Student: The target is a DUF4440 domain-containing protein from Mesorhizobium: MLSGGTQETWVMSVTSDKPEHVATAFANAWNRHDMDEFASLFASDANFVNVVGVWWKNRSEIEAAHRATHDTMFRDSRLEGDISSVVELAPGLASVHYTWTLTGAFAPDGSPAGVRKGILLLIVQEGQSGWRIKVAQNTDIVPGAIAPAGSKG

The starting binder is a nanobody: EVQVVESGGGLVQPGGSLRLSCAASGFSFIDNYVWVAWYRQAPGNQHERVAVITSAGSPSYRDSVKGRFTISRDNAKNTGYLQMNSLKSEDTAVYYCATILMNQDGEWDITFYWGQGTQVTVSS

Backbone model:
């Protein structure tokens, strides 16, 4: 064994033996507010659309956005949840739905934000080092909200 | 044009005190949701957040500085402050101020405006 550099530590931190464990790893990195660990879960060309439709087109953008929010509004936040669905789409390709609750966030004025709930979709792809996120879509559950009907006039 | 200027760094003996200032121009702390944060970077290390104060004046601190550092702000002067007491050699770093414009229109577009940094050296 001649390799022992720091790159192996990074690869080991993203290794997941099952696709659904990527969702657990997502929550763990979020809760440690460790954005190097968080970013390592994503493929370099991953896409992530957040709850308000901001679209990050690669790992670097995903990392920068989460460093910003975890230094501010999410710095004391906690993400908990359950894996609601795992579907094998093809060998080495799966979808995972993770139903989450977020507590401890702050509003822009610095006051505590309320409890938020949502559903995170992850499309994960198996590589040599385990499963990584290729596509993410996050959706807030907004109590009482209804998708707009067509115009009534 | 937005500008952020730090001042107040220097050389101090262990146990000493310094007060850093962070003067911002180009937008108003009164008219916007602006948070102020202090970061530091020692040679060979990554940036680390030291303290943050929200637009409402609620502070939060890195564990290693709690009880020794106090962040504050003067909204009328568009200025944030970091009072650093009981300084240790481990506090030696370049200190950077960020003034952070929090979007109040429901977009998650958080803008950091960084200063150029001020050196703090704690040496016996």
């Amino acid at each position: 064994m001649l390799s022992g550099g720091t790159q192996e530590t990074w690869v080991m931190s993203v290794t997941s033996d099952k696709p659904e464990h990527v969702a657990t790893a997502f929550a763990n990195a979020w809760n440690r507010h460790d954005m190097d660990e968080f970013a390592s879960l994503f493929a370099s060309d991953a896409n992530f659309v957040n709850v308000v439709g901001v679209w990050w087109k690669n790992r670097s953008e995903i990392e920068a956005a989460h460093r910003a929010t975890h230094d501010t509004m999410f710095r004391d936040s906690r993400l908990e949840g359950d894996i609601s669905s795992v579907v094998e789409l093809a060998p080495g390709l799966a979808s995972v739905h993770y139903t989450w609750t977020l507590t401890g966030a702050f509003a822009p004025d610095g006051s505590p934000a309320g409890v938020r709930k949502g559903i995170l979709l992850l499309i994960v792809q198996e590589g040599q080092s385990g499963w990584r996120i290729k596509v993410a879509q996050n959706t807030d559950i907004v109590p009482g909200a209804i998708a707009p009907a067509g115009s009534k006039g | 044009e937005v500008q952020v200027v730090e001042s107040g760094g220097g050389l101090v003996q262990p146990g000493g005190s310094l007060r850093l200032s962070c003067a911002a121009s180009g937008f108003s702390f009164i008219d916007n949701y602006v948070w102020v944060a202090w970061y530091r970077q020692a040679p060979g290390n990554q940036h680390e957040r030291v303290a943050v104060i929200t637009s409402a004046g609620s502070p939060s601190y890195r564990d290693s500085v709690k009880g020794r550092f106090t962040i504050s702000r003067d909204n009328a002067k568009n200025t944030g402050y970091l009072q650093m007491n009981s300084l240790k050699s481990e506090d030696t770093a370049v200190y950077y101020c960020a003034t952070i414009l929090m979007n109040q229109d429901g977009e998650w577009d958080i803008t950091f405006y960084w200063g150029q940094g001020t050196q703090v050296t704690v040496s016996s």

How does it sit, numbering each chain sequentially?

Tutor: All structures and outcomes here are computed predictions, and real binding may differ. The binder's CDR1 and CDR2 loops meet the target loop from Phe106 to Gly110. CDR3 lies along target Ala68 to Phe74, while the binder's framework residues Tyr39 and Arg49 hydrogen-bond to target Asp71.

Student: Each swap goes into the best binder so far, the parent sequence. In CDR2, Ser55 hydrogen-bonds to the backbone of target Pro108 and Asp109. True or false: Ser55 to Tyr would boost predicted affinity.

Tutor: False; predicted affinity drops sharply, and no reliable binding arrangement emerges. Tyrosine probably holds its hydroxyl too far out to replace serine's short reach.

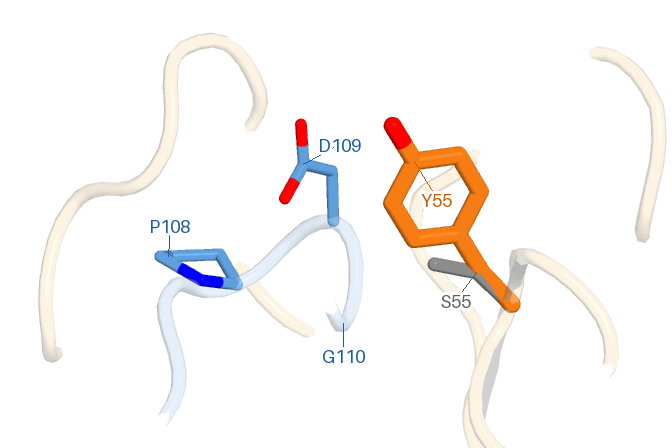
Ser55 to Tyr is overlaid on the parent's pose by target Pro108 and Asp109, with the old side chain gray, the new orange and target residues blue. Dashes in these pictures mark polar contacts in a single prediction; the text counts only contacts that most of the models share.

Student: Trp35 in CDR1 rests against target Thr72, Phe106, Pro108 and Gly110, and hydrogen-bonds to the Pro108 backbone. Is Trp35 to Tyr an improvement?

Tutor: No, a large predicted regression, with the binder's placement uncertain. Tyrosine is still aromatic, but probably cannot match both tryptophan's breadth and its hydrogen-bond geometry.

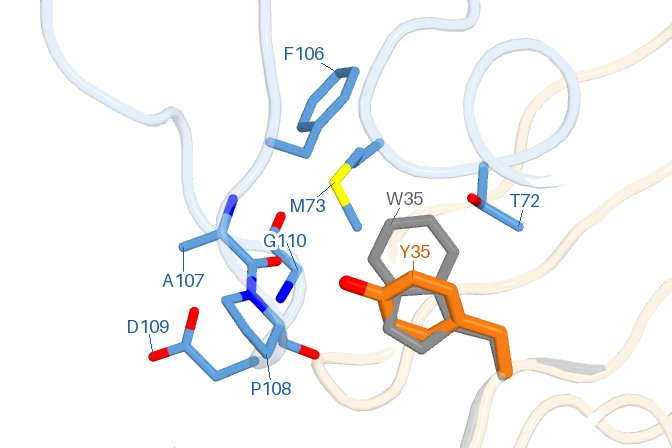
Trp35 to Tyr is overlaid on the parent's pose near target Thr72, Phe106 and Pro108.

Student: Ile100 in CDR3 leans on target Thr72. What does Ile100 to Asn do?

Tutor: It greatly weakens predicted binding, leaving no dependable pose. A polar amide may be a poor substitute for hydrocarbon against threonine's methyl group.

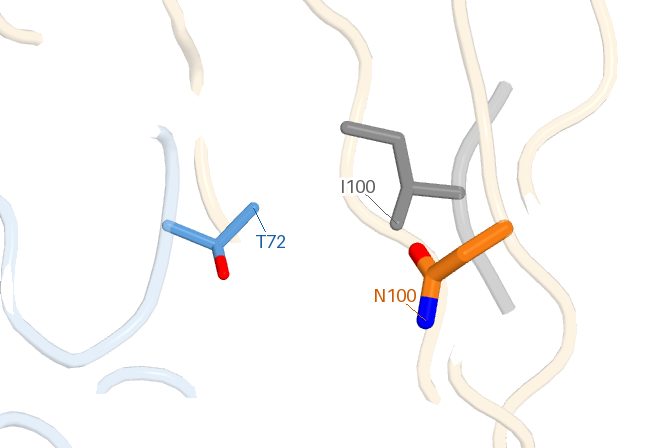
Ile100 to Asn is overlaid on the parent's pose beside target Thr72.

Student: Ile110, also in CDR3, contacts target Thr69 and Met73. True or false: Ile110 to Gln would raise predicted affinity.

Tutor: False; it is predicted to fall steeply. The new contacts are uncertain, but methionine's greasy side chain likely prefers a nonpolar neighbour.

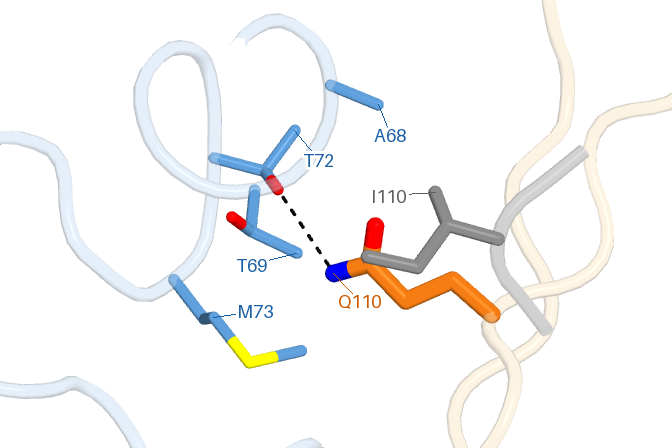
Ile110 to Gln appears with target Ala68, Thr69 and Met73.

Student: Back to binder Trp35, between target Thr72 and the Pro108 loop. Does the Trp35 to Met mutant improve matters?

Tutor: No, modelled binding is far worse, with no trustworthy pose. Since neither tyrosine nor flexible, hydrophobic methionine substitutes, the site seems to need tryptophan's broad ring, its NH donor, or both.

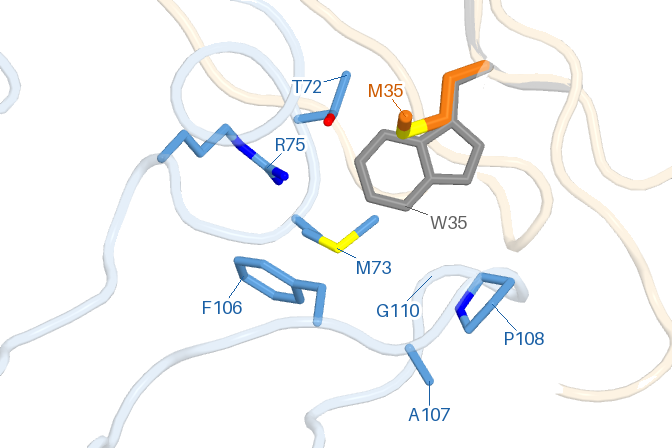
Trp35 to Met is overlaid on the parent's pose among target Thr72, Phe106 and Pro108.

Student: Met102 in CDR3 touches target Met73 and Pro108. What does Met102 to Trp do to binding?

Tutor: It weakens predicted binding. The pose is unsettled, so I can only infer that a rigid ring fits this space less well than a flexible chain.

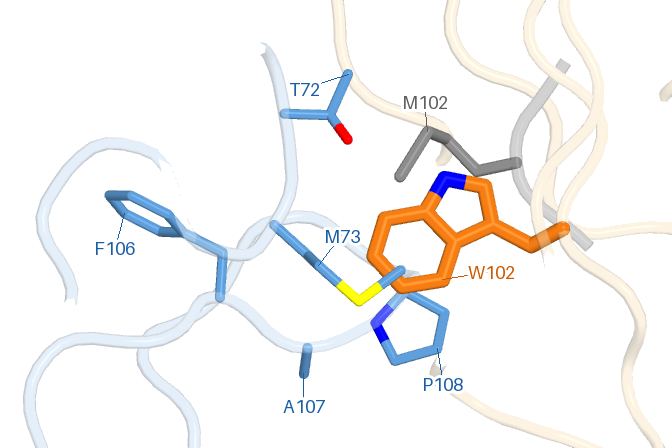
Met102 to Trp is shown with target Met73, Phe106 and Pro108.

Student: In CDR3, Trp108 contacts target Val52, Met73 and Phe74, while Ile110 meets target Thr69 and Met73. True or false: Trp108 to Tyr with Ile110 to Thr would boost predicted affinity.

Tutor: False; predicted affinity goes down, and the placement becomes doubtful. Both swaps shrink the nonpolar surface offered to the target, which may matter, but neither can be blamed alone.

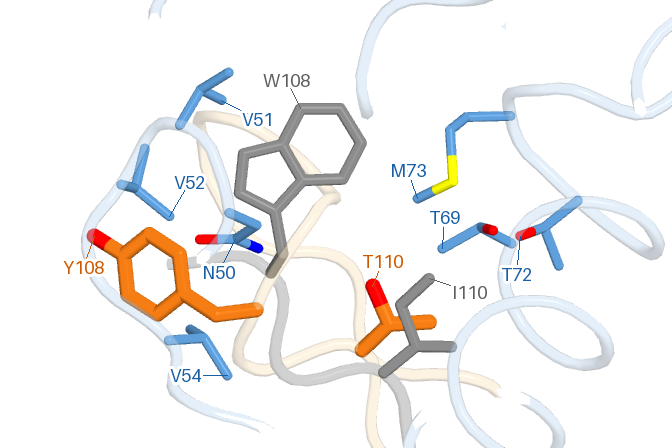
Trp108 to Tyr and Ile110 to Thr appear with target Val52, Thr69 and Met73.

Student: Binder Ser55 bonds to the target backbone, and its neighbour Ala56 grazes target Asp109. Is Ser55 to Lys with Ala56 to Tyr an improvement?

Tutor: No, a predicted regression. Lysine near aspartate sounds attractive, but no reliable pose supports a salt bridge. Lost serine bonds or added bulk at either position could be responsible.

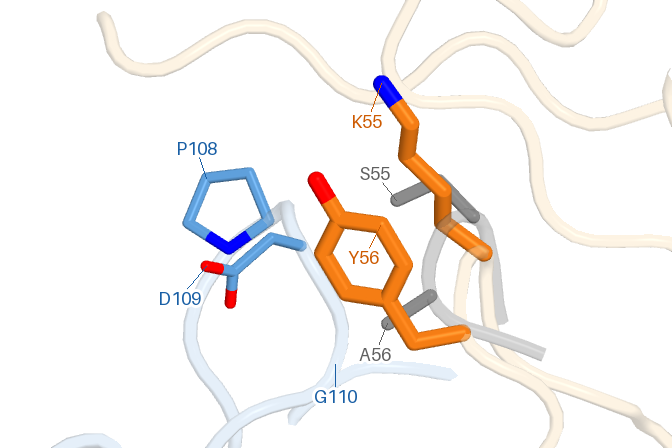
Ser55 to Lys and Ala56 to Tyr appear with target Pro108, Asp109 and Gly110.

Student: Thr54 in CDR2 sits against target Gly110. What does Thr54 to Asn do?

Tutor: It weakens modelled binding severely, and the mutant finds no convincing position. Glycine allows a close approach to the backbone, which threonine's compact, branched shape may suit better.

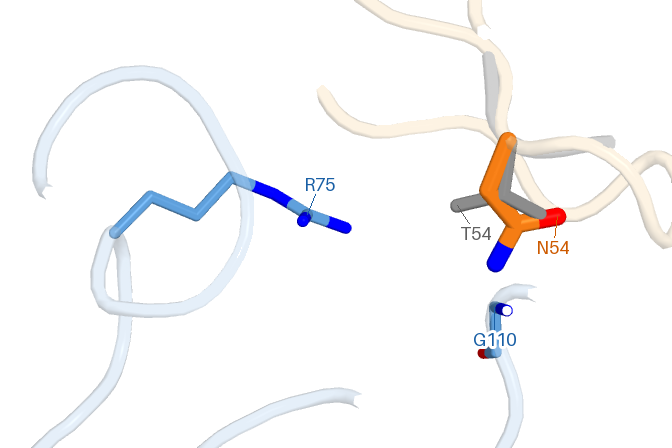
Thr54 to Asn is overlaid on the parent's pose near target Arg75 and Gly110.

Student: Ser60 in CDR2 brushes target Arg75, and binder Trp108 lies on target Val52, Met73 and Phe74. True or false: Ser60 to Gly with Trp108 to Phe would boost predicted affinity.

Tutor: True, predicted affinity goes up, and both swaps enter the parent sequence. Gly60 still only brushes target Arg75, Phe108 lightly touches target Asn50 and Val52, and binder Ala56 gains contact with target Gly110. These contacts hardly explain the gain, and this mutant alone cannot separate the swaps.

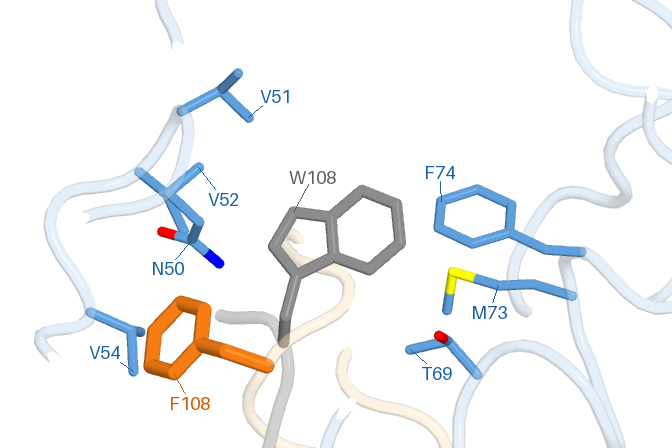
Trp108 to Phe is shown with target Asn50, Val52, Met73 and Phe74.

Student: Binder Met102 has target Met73 and Pro108 as partners. Does Met102 to Asp improve on the new parent sequence?

Tutor: No, it is a large predicted regression with no credible pose. Burying a short, charged side chain between nonpolar residues is probably costly. Taken with the tryptophan result, this suggests a need for both greasiness and flexibility.

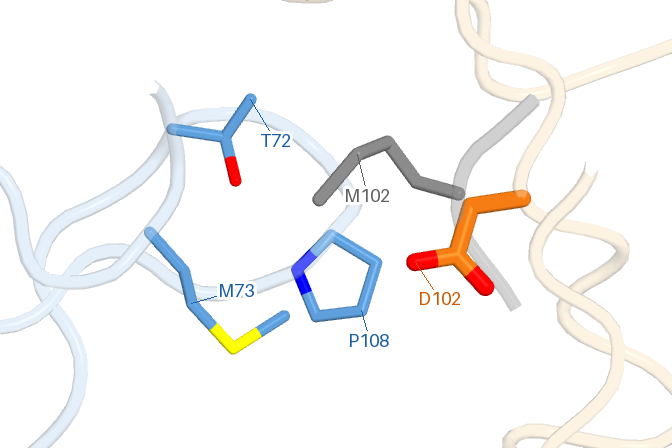
Met102 to Asp is overlaid on the parent's pose by target Thr72, Met73 and Pro108.

Student: Binder Phe108 only skims target Asn50 and Val52. What does Phe108 to Trp do?

Tutor: It strengthens predicted binding and is kept. Trp108 now contacts target Asn50, Trp56, Ala65, His66, Thr69 and Phe74, a different seat from its starting one, which the larger ring probably fills better. This parent sequence differs from the start only by Ser60 to Gly, so that swap earns credit, perhaps through added backbone freedom.

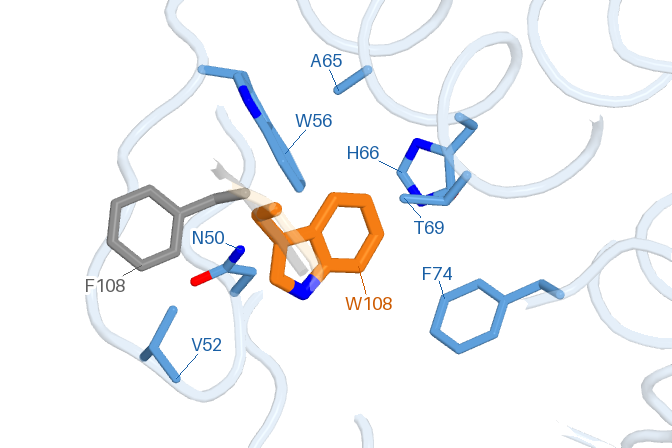
Phe108 to Trp appears among target Asn50, Trp56, His66, Thr69 and Phe74.

Student: Pro59 in CDR2 just reaches target Arg75. True or false: Pro59 to Gln would raise predicted affinity.

Tutor: False; computed affinity goes down. Gln59 makes no lasting target contact. Binder Ala56 trades its contact with target Gly110 for a backbone hydrogen bond to Asp109, binder Ser55 loses its bond to target Pro108, and binder Trp35 loses target Met73. Proline's rigidity may help position its neighbours.

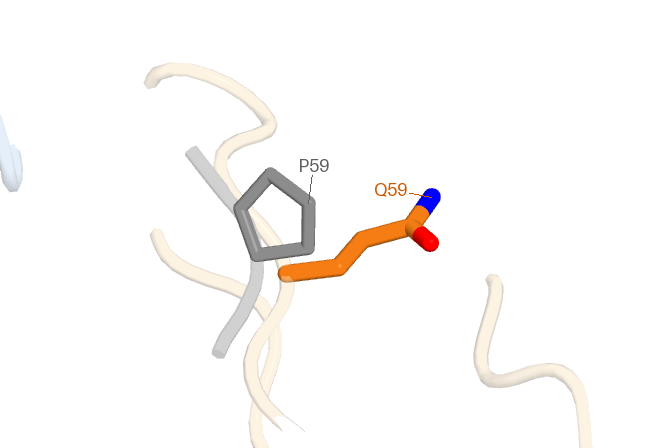
Pro59 to Gln is shown with no target residue close enough to draw.

Student: Gly106 in CDR3 has no consistent contact with the target. Is Gly106 to Asn an improvement?

Tutor: Yes, a large predicted improvement, and it joins the parent sequence. Asn106 itself only grazes target Val52 and Val54. Elsewhere, binder Thr54 gains a hydrogen bond to the target Gly110 backbone, binder Glu107 meets target Pro108, and binder Trp108 reaches target Val52. Binder Tyr33 and Ser55 lose their respective packing and hydrogen bond with target Pro108. The benefit may be indirect, with asparagine settling CDR3 into a useful shape.

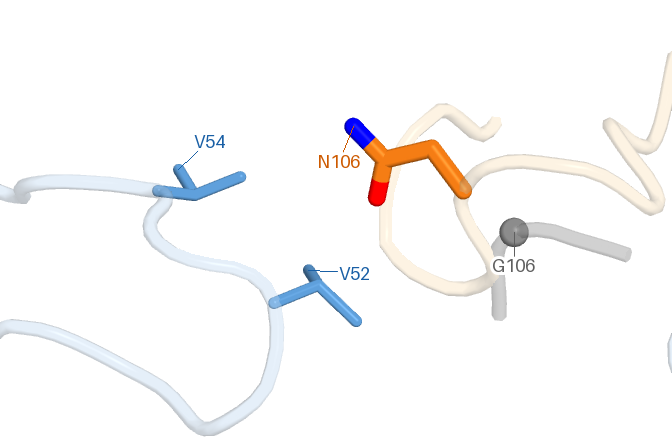
Gly106 to Asn appears beside target Val52 and Val54.

Student: Tyr33 in CDR1 now rests on target Asp109. What does Tyr33 to His do?

Tutor: Nothing notable; predicted binding holds steady, and the parent sequence keeps tyrosine. His33 also rests on target Asp109, so either ring seems adequate.

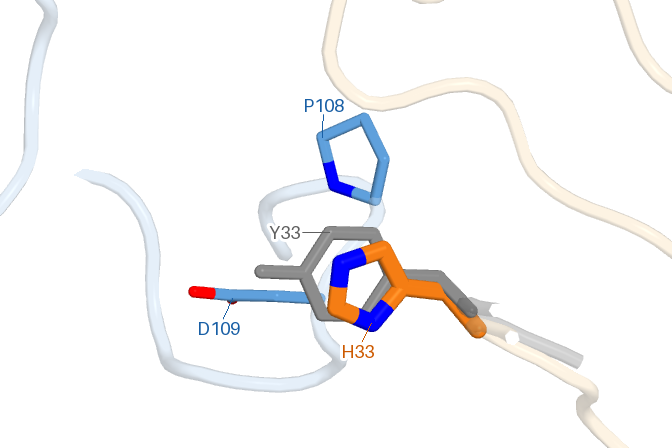
Tyr33 to His is shown with target Pro108 and Asp109.

Student: Asn103 in CDR3 makes glancing contact with target Pro108. True or false: Asn103 to Pro would boost predicted affinity.

Tutor: False; predicted affinity falls. Binder Pro103 and Tyr33 both settle against target Pro108, while binder Met102 and Trp108 gain target Thr72 and Val54, respectively. However, binder Glu107 loses target Met73, Pro108 and its salt bridge with Arg116. Proline may bend the loop in a way that costs more than the added contacts repay.

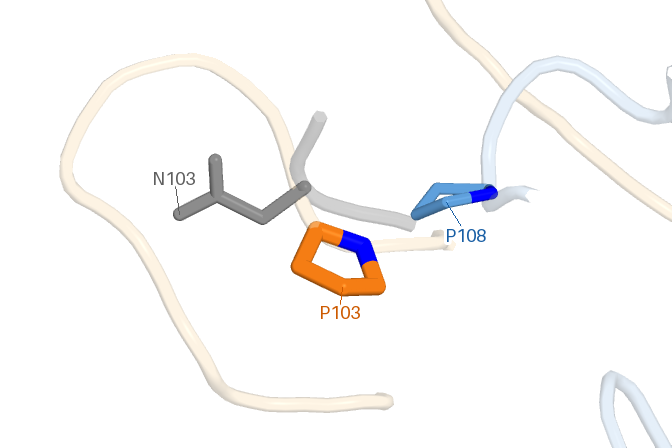
Asn103 to Pro appears next to target Pro108.

Student: Then take binder Glu107 itself, lying against target Met73 and Pro108 and pairing with Arg116. Is Glu107 to Asp an improvement?

Tutor: No, a regression in modelled binding. Asp107 keeps both packing partners but loses the salt bridge, and binder Trp108 loses target Val52. The charge is unchanged, but a chain one carbon shorter probably cannot reach the arginine.

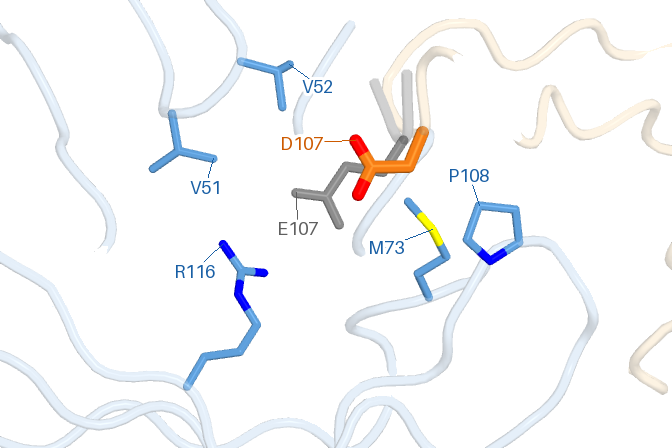
Glu107 to Asp is shown with target Met73, Pro108 and Arg116.

Student: Binder Ile100 still leans on target Thr72. What does Ile100 to His do?

Tutor: It greatly weakens predicted binding, with no dependable placement. Histidine and asparagine are both flatter and more polar than isoleucine, suggesting that this spot prefers a branched hydrocarbon.

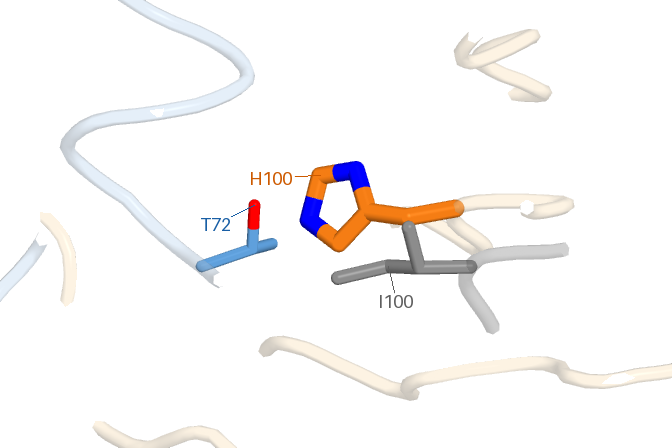
Ile100 to His appears beside target Thr72.

Student: Which design comes out best overall?

Tutor: The one carrying Ser60 to Gly and Gly106 to Asn, with Trp108 restored. It has a confidently modelled interface and is predicted to bind far better than the start: EVQVVESGGGLVQPGGSLRLSCAASGFSFIDNYVWVAWYRQAPGNQHERVAVITSAGSPGYRDSVKGRFTISRDNAKNTGYLQMNSLKSEDTAVYYCATILMNQDNEWDITFYWGQGTQVTVSS

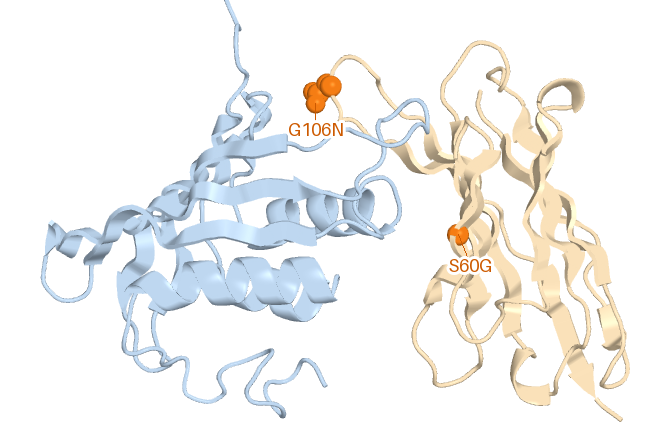
The final complex shows the target in pale blue and the binder in pale orange, with side chains that differ from the start as orange spheres.

Student: So what does this target want from a binder?

Tutor: The predictions favor a close fit to the target loop from Phe106 to Gly110. On the binder, that means a broad Trp35 and compact Thr54 and Ser55, all hydrogen-bonding to the target backbone. Around target Thr69, Thr72 and Met73, they favor nonpolar binder side chains: branched Ile100 and Ile110, and flexible Met102. Binder Trp108 supplies a large ring near target Trp56 and Phe74, while binder Glu107 has the charge and length to reach target Arg116. Framework Tyr39 and Arg49 hold target Asp71, though no mutant tests them.

The predictions also favor binder Pro59, Gly60, Asn103 and Asn106, which scarcely touch the target and may act through loop shape. Binder position 33 accepts tyrosine or histidine. What they disfavor is polarity at the nonpolar contacts, bulky rings at binder positions 55 and 102, smaller replacements for the two interface tryptophans, and swaps that break the salt bridge.